# A nanobody against an actinomycete cupin domain protein

The target is a cupin domain protein from Actinomycetes.

Target sequence: MTTWVLSGDDGRNGLTVARIRVVRPASRRPEDQRVHPGRDWFTVLSGTIELLLGEREVLVHEGEAASFSTMTPHAFGARGGPAEVIAVFDPDGERNHVDA

Starting nanobody, numbered sequentially along the chain: DVQLVESGGGSVQAGGSLRLSCAASGRTSSIDAMAWFRQAPGKEREFVVAISWSDGSTSYADSVKGRFTISVDNAKDTVYLQMNSLKPEDTAVYYCAAEKKGPPFSPPDYYWGLGTQVTVSS

In silico complex, binder last:
Amino acid sequence: MTTWVLSGDDGRNGLTVARIRVVRPASRRPEDQRVHPGRDWFTVLSGTIELLLGEREVLVHEGEAASFSTMTPHAFGARGGPAEVIAVFDPDGERNHVDA
Amino acid sequence: DVQLVESGGGSVQAGGSLRLSCAASGRTSSIDAMAWFRQAPGKEREFVVAISWSDGSTSYADSVKGRFTISVDNAKDTVYLQMNSLKPEDTAVYYCAAEKKGPPFSPPDYYWGLGTQVTVSS
Repeated sequence: MTTWVLSGDDGRNGLTVARIRVVRPASRRPEDQRVHPGRDWFTVLSGTIELLLGEREVLVHEGEAASFSTMTPHAFGARGGPAEVIAVFDPDGERNHVDA
Repeated sequence: DVQLVESGGGSVQAGGSLRLSCAASGRTSSIDAMAWFRQAPGKEREFVVAISWSDGSTSYADSVKGRFTISVDNAKDTVYLQMNSLKPEDTAVYYCAAEKKGPPFSPPDYYWGLGTQVTVSS
């Protein structure tokens, strides 16, 4: 996984925006899933992302997007070859809205 | 670094209650969230519940929603897991875990407790 951070660190309620190249499948082990406050959003620029949300798997194809609470155990990886995404992490997203 | 010490495990009959504690010490300011995982014999470890260190937001596994409640005492750097209406299926070793603050989109980095046994008999 290679990450290019596109946003600055302004030290306030700023979002992290990154371009990410994902080459490996998601780990299926529960301890390899992250849990932290906030909300992620991403859109797939190329390839396919497998998004794991606990025991659920969601395929996100090129041109599609996903948004989820990062307090849900989560991991993502590439399915069927490398994928690239634009991702946004909002550490305060829990207070702004709740989406699946 | 961070050390995690669990307590409160034991044996109880179905329908009973237990309260687990996990005391964190050391560089606790490096913790982003606290979680409980559990592992029953012959099964993979599974997520139970998590709580944000900073704002107290929570996430529960569906199998425990409505029965388990997590809380934090920031003055003592301790999280609690109140387990009510216990079922034999809740029998497992319960592990306290602390996720370190890290860059967004990075792999998880957890500190782990040694675990405490919970046994629920019918």

All structures and outcomes here come from computed predictions rather than from measurements of binding.

## Trial 1: tyrosine in place of Glu99, asparagine in place of Phe105

In the binder's CDR3, Glu99 formed a salt bridge with target Arg34 and a hydrogen bond to the Val35 backbone, while Phe105 lay against a hydrophobic patch including Ile20 and Phe89. Mutating both was predicted to be severely damaging, leaving no reliable pose. Either the lost charge pair or the polar amide facing that patch could have been responsible.

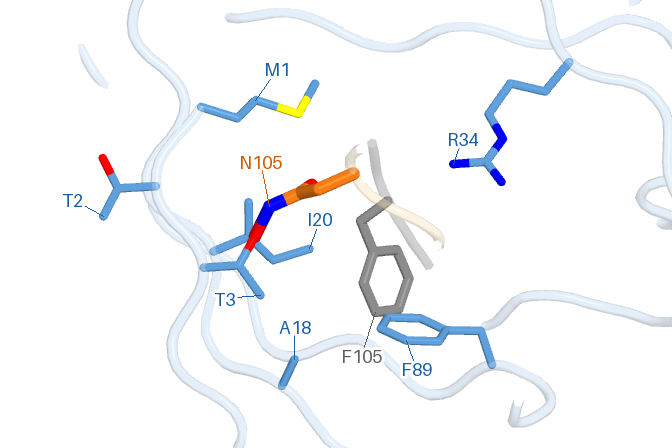
Asparagine (orange) in place of Phe105 (gray), with target residues including Ala18, Ile20 and Phe89 in blue. Here and below, any dashes link polar atoms that lie close in one sampled model; the text counts only contacts that most of the models share.

## Trial 2: arginine in place of Tyr110

Tyr110 in CDR3 hydrogen-bonded to the backbone of target Gln33. With arginine, the modelled interface improved, and the mutation was kept. Arg110 bonded to the backbones of both Glu31 and Gln33, probably because a flexible side chain with several donors suits exposed carbonyls. The gain came even though binder Glu99 lost its salt bridge and backbone bond.

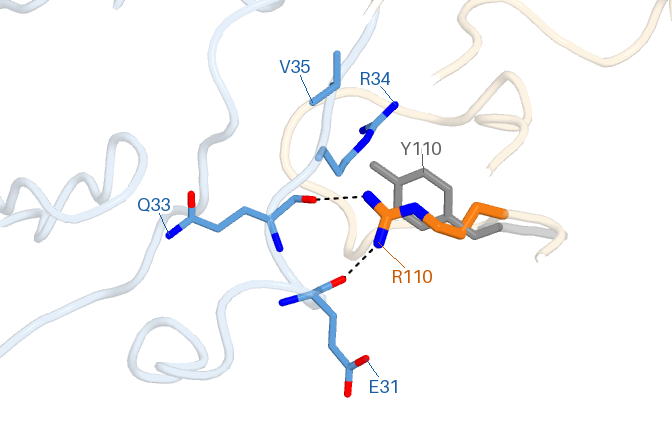
Arginine in place of Tyr110, with target Glu31, Gln33, Arg34 and Val35.

## Trial 3: isoleucine in place of Glu99

Glu99 now simply rested against target Val35. Isoleucine came out far behind in the prediction, with no dependable placement of the binder. Together with the tyrosine variant, this suggested that the position needed a flexible, polar side chain.

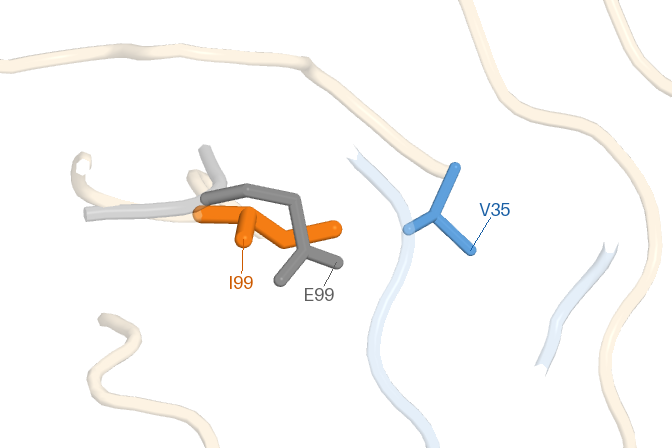
Isoleucine in place of Glu99, with target Val35.

## Trial 4: leucine in place of Phe105

In the best design so far, Phe105 contacted target Met1, Ile20, Phe76 and Ala87. Leucine was predicted to be beneficial and was carried forward alongside Arg110. It settled against Ile20, Asp40, Phe68 and Phe76, perhaps because a smaller, still hydrophobic side chain fitted more easily among the target's aromatic rings.

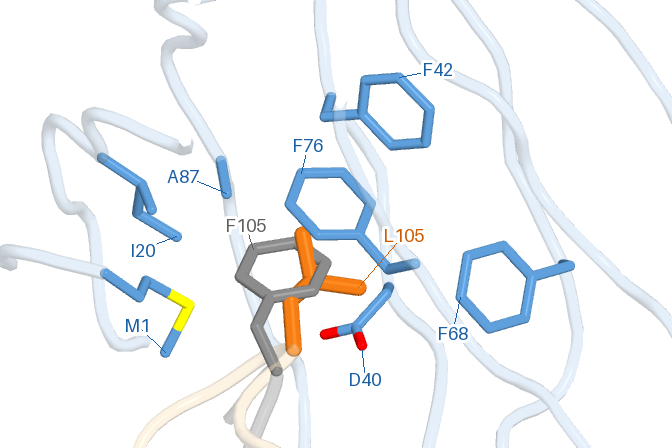
Leucine in place of Phe105, with target Ile20, Asp40, Phe68 and Phe76.

## Trial 5: alanine in place of Pro104, threonine in place of Pro107

Within CDR3, Pro104 lay against target Thr16 and Phe89, and Pro107 only grazed Met1 and Arg34. The modelled interface deteriorated. Ala104 made no lasting contact, and binder Gly102 and Pro103 lost their backbone bonds to Arg34. Removing both prolines may have loosened the loop.

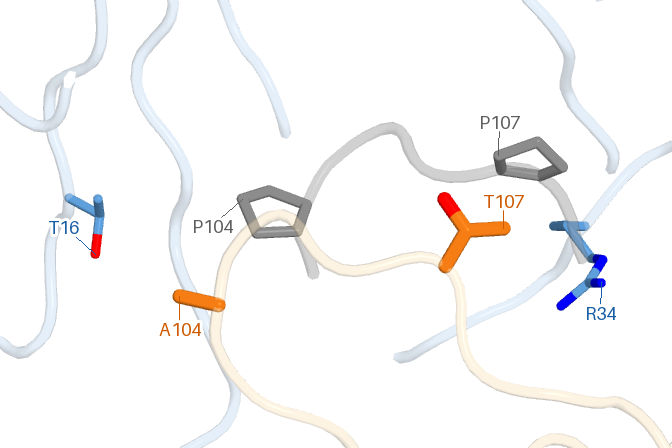
Alanine and threonine in place of Pro104 and Pro107, with the old binder overlaid on the new pose near target Thr16 and Arg34.

## Trial 6: glutamate in place of Asp32

The binder's Asp32, in CDR1, touched target Pro37. Lengthening it was predicted to be deleterious. Glu32 gained a salt bridge to Arg34 and lay against His36 and Pro37, but framework residues Phe37 and Arg45 lost contact with target Glu31. Those losses may have outweighed the new charge pair.

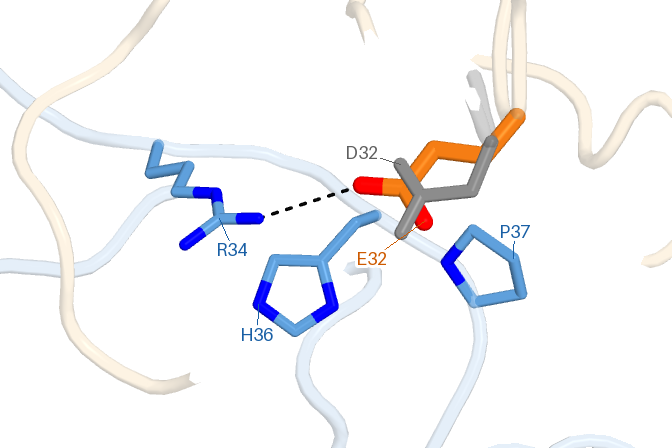
Glutamate in place of binder Asp32, with target Arg34, His36 and Pro37.

## Trial 7: glutamate in place of Ser106

Ser106 in CDR3 hydrogen-bonded to target Arg34 through both backbone and side chain. Glutamate came out behind in the prediction. It kept only the backbone bond and formed no salt bridge, while binder Gly102 lost its bond to Arg34. The short hydroxyl probably suited this geometry better.

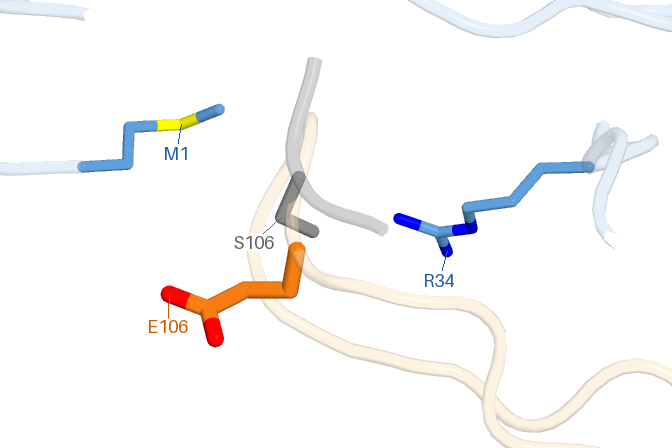
Glutamate in place of Ser106, with target Met1 and Arg34.

## Trial 8: tryptophan in place of Ala50

Ala50 in CDR2 sat against target Val35. Tryptophan was predicted to be highly deleterious, and no credible complex emerged. The indole was probably too large for the space beside that target loop.

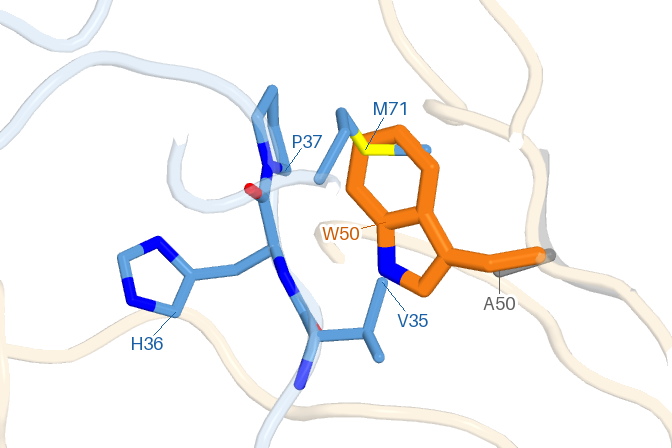
Tryptophan in place of Ala50, overlaid on the earlier pose with target Val35, His36, Pro37 and Met71.

## Trial 9: methionine in place of Ala50

Methionine offered a more flexible replacement for the same methyl group beside target Val35. The modelled interface deteriorated, though less than with tryptophan. Met50 reached His36 and Met71 as well as Val35, so the extra contact may have come at the price of crowding.

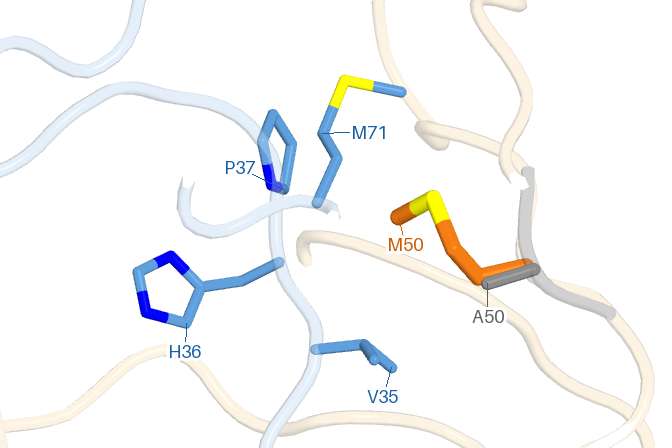
Methionine in place of Ala50, with target Val35, His36, Pro37 and Met71.

## Trial 10: tyrosine in place of Ala33, phenylalanine in place of Ser57

Ala33 in CDR1 lightly brushed target Val35, His36 and Pro37, and Ser57 in CDR2 brushed Met71. The pair of mutations fell far behind in the prediction and gave no trustworthy pose. Either ring might have obstructed the target's approach.

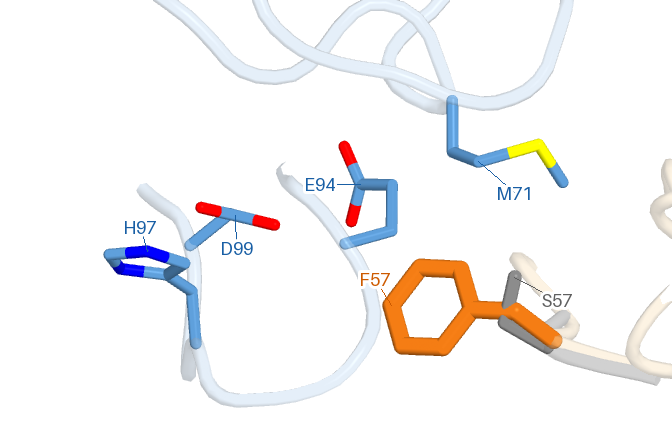
Phenylalanine in place of Ser57, overlaid on the earlier pose with target Met71, Glu94 and His97.

## Trial 11: valine in place of Ser59, leucine in place of Pro104

Ser59 in CDR2 touched target Met71 and hydrogen-bonded to its backbone, while Pro104 met Thr16 and Phe89. The modelled interface deteriorated sharply. Val59 still touched Met71 but could not make the bond, and Leu104 retained only Phe89. Binder Gly102 and Ser106 also lost backbone bonds to Arg34, so either the missing hydroxyl or an altered loop could have been at fault.

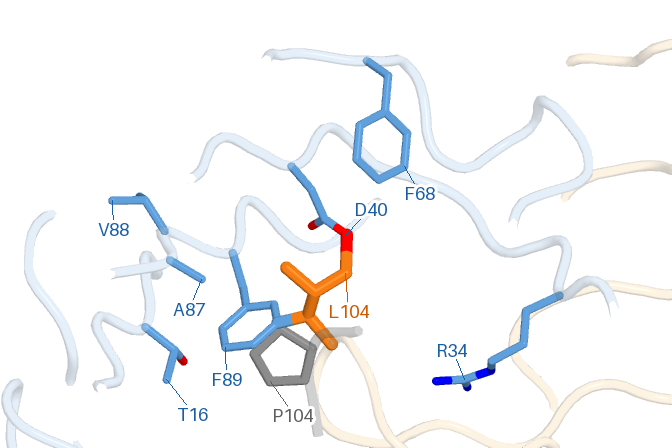
Leucine in place of Pro104, with target Thr16, Arg34 and Phe89.

## Trial 12: glycine in place of Ser30, phenylalanine in place of Leu105

Ser30 in CDR1 had no persistent partner, whereas Leu105 contacted target Ile20, Asp40, Phe68 and Phe76. The combination was predicted to be damaging. Gly30 stayed clear of the target, and Phe105 spread over a wider patch but missed Phe68. The result agreed with trial 4's preference for leucine, although the glycine may have contributed.

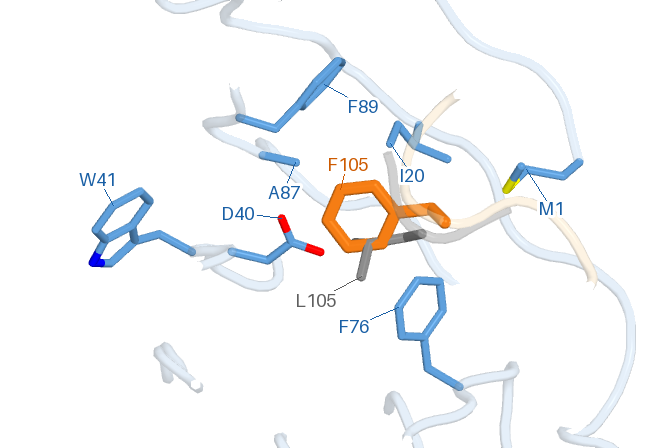
Phenylalanine in place of Leu105, with target Ile20, Phe76, Ala87 and Phe89.

## Trial 13: leucine in place of Lys101, lysine in place of Pro104

Lys101 in CDR3 skimmed target Arg34, and Pro104 rested on Thr16 and Phe89. This variant came out far behind in the prediction. The pose shifted, bringing Leu101 to target Arg95, Lys104 to target Glu94, and binder Glu46 close to the like-charged target Glu55. Binder Gly102 and Pro103 lost their bonds to Arg34, again consistent with Pro104 helping to shape the loop.

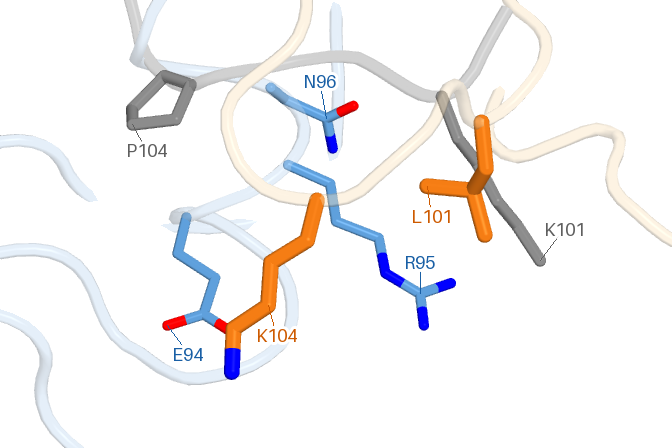
Leucine and lysine in place of Lys101 and Pro104, with the old binder overlaid on the new pose near target Glu94, Arg95 and Asn96.

## Trial 14: valine in place of Ala33, serine in place of Ala50

Ala33 lay at the fringe of target residues Val35 to Pro37, and Ala50 touched Val35. Together the mutations were predicted to be deleterious. Val33 engaged that loop and Met71, and Ser50 bonded to the Met71 backbone. However, binder Phe47 lost target Val35, binder Ser52 lost Pro37, and binder Glu46 approached target Glu55. The local gains may have unsettled the surrounding fit.

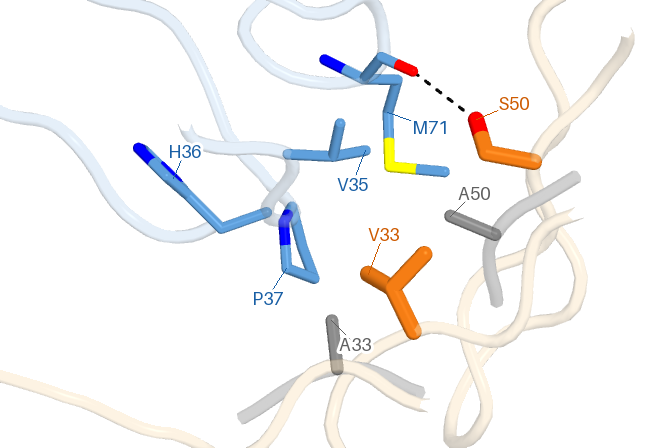
Valine and serine in place of Ala33 and Ala50, with target Val35, His36, Pro37 and Met71.

## Trial 15: lysine in place of Arg110

Arg110 hydrogen-bonded to the backbones of target Glu31 and Gln33. Lysine was predicted to be neutral, and arginine stayed. Lys110 made the same bonds, suggesting that a long, positively charged donor mattered more than the guanidinium group itself.

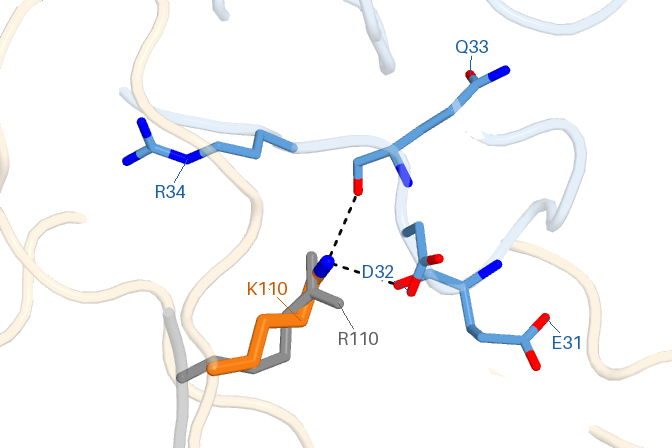
Lysine in place of Arg110, with target Glu31, Asp32, Gln33 and Arg34.

## Trial 16: glutamate in place of Gly102

The backbone of Gly102 in CDR3 hydrogen-bonded to target Arg34. With glutamate, the modelled interface deteriorated. Glu102 hardly reached Arg34, and binder Ser106 lost its side-chain bond to that residue. Glycine may have permitted a turn that glutamate disfavored.

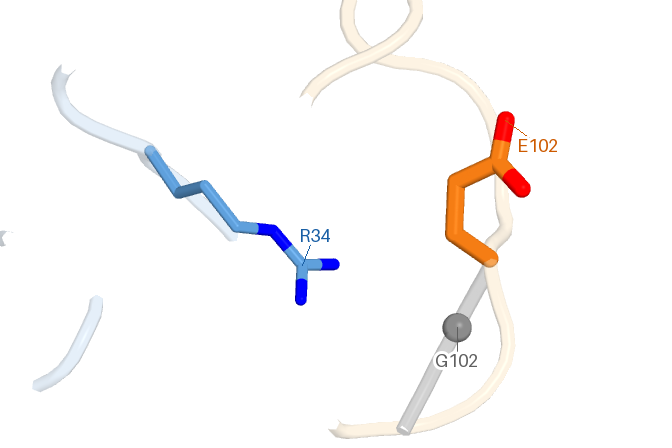
Glutamate in place of Gly102, with target Arg34.

## Trial 17: threonine in place of Ser52, glutamate in place of Gly102

Ser52 in CDR2 contacted target Pro37, while Gly102 bonded to Arg34. The prediction put this pair far behind, with no well-defined pose. Glu102 alone had cost less, so threonine apparently added to the damage, perhaps through crowding by its extra methyl group.

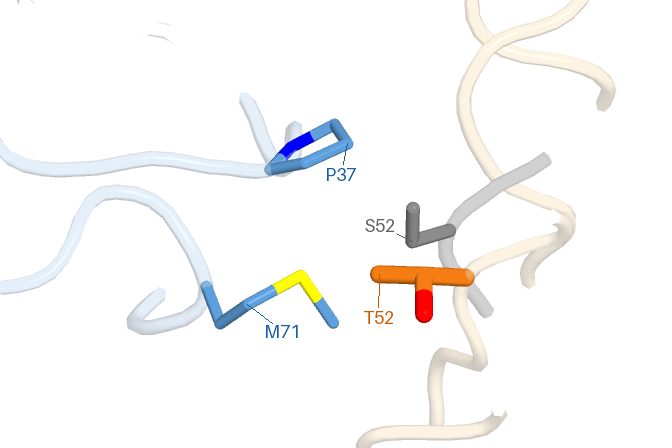
Threonine in place of Ser52, with target Pro37 and Met71.

## Trial 18: serine in place of Lys101

Lys101 made only glancing contact with target Arg34. Serine was predicted to be deleterious. Its own contact was just as faint, while binder Phe37 lost target Glu31 and binder Leu105 traded target Asp40 for Phe89. These changes offered no clear explanation.

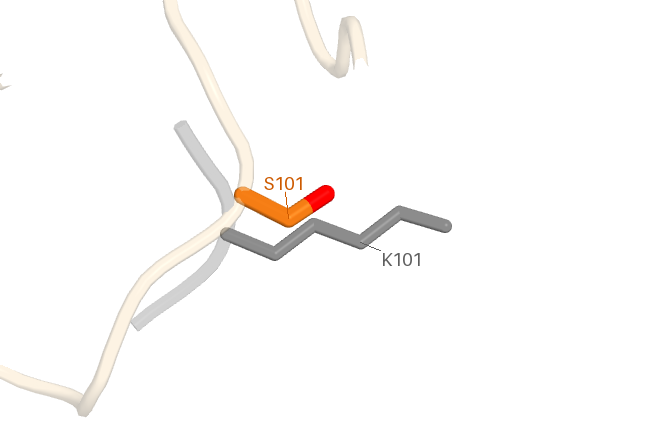
Serine in place of Lys101, with no target residue near enough to be drawn.

## Trial 19: glutamate in place of Asp32, glutamine in place of Glu99

The binder's Asp32 touched target Pro37, and Glu99 scarcely met Val35. The combination was predicted to be advantageous, and both mutations were kept. Glu32 formed a salt bridge with Arg34, while Gln99 lay against Arg34 and Val35 and bonded to the Val35 backbone. In CDR2, Asp55 and Ser57 gained contact with target Pro37 and Met71, respectively.

Glu32 alone had fallen behind in trial 6, so glutamine made the difference in this pairing, though it was never tried alone. Its neutral amide may have satisfied the target backbone without competing with Glu32 for Arg34.

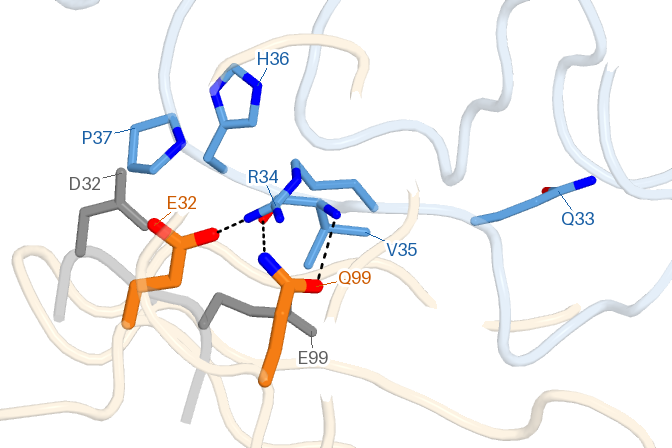
Glutamate and glutamine in place of binder Asp32 and Glu99, with target residues Gln33 to Pro37.

## The resulting design

The best design overall came from trial 19 and carried Glu32, Gln99, Leu105 and Arg110. It came out far ahead of the starting nanobody in the prediction, with a confidently modelled interface.

Final sequence: DVQLVESGGGSVQAGGSLRLSCAASGRTSSIEAMAWFRQAPGKEREFVVAISWSDGSTSYADSVKGRFTISVDNAKDTVYLQMNSLKPEDTAVYYCAAQKKGPPLSPPDRYWGLGTQVTVSS

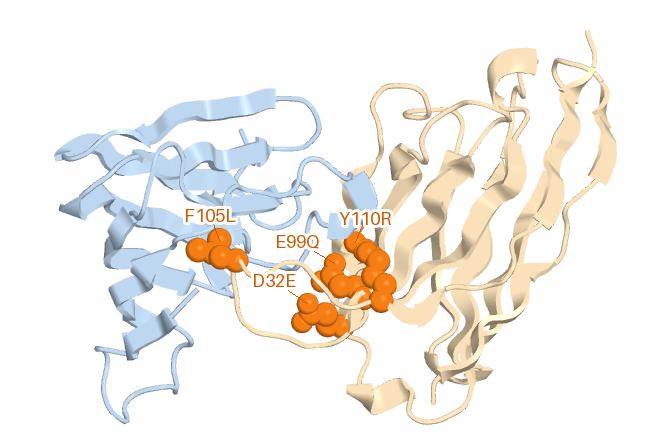
The final complex, with the target pale blue, the binder pale orange and the mutated side chains as orange spheres.

## What the target asks of a binder

The predictions favored polar recognition of the target stretch from Glu31 to Val35. Arginine or lysine at binder position 110 served the Glu31 and Gln33 backbones. Target Arg34 took a salt bridge from binder Glu32 and backbone bonds from Lys100 and Ser106, while Gln99 bonded to Val35. Glutamate at position 32 was favored only alongside that glutamine.

On the target's hydrophobic patch around Phe76 and Phe89, the predictions preferred leucine at binder position 105, with proline retained at 104. Near target Val35, Pro37 and Met71, they favored keeping the binder's small Ala33, Ala50, Ser52, Ser57 and Ser59, although several were changed only in pairs. Framework Phe37 and Trp112 rested on target Glu31, and framework Phe47 on Pro73.

The predictions disfavored bulk at binder position 50, isoleucine at 99, serine at 101, glutamate at 102 or 106, and every variant that removed Pro104. Added contacts or a new salt bridge often failed to help, so each was worth judging by what the rest of the modelled interface gave up.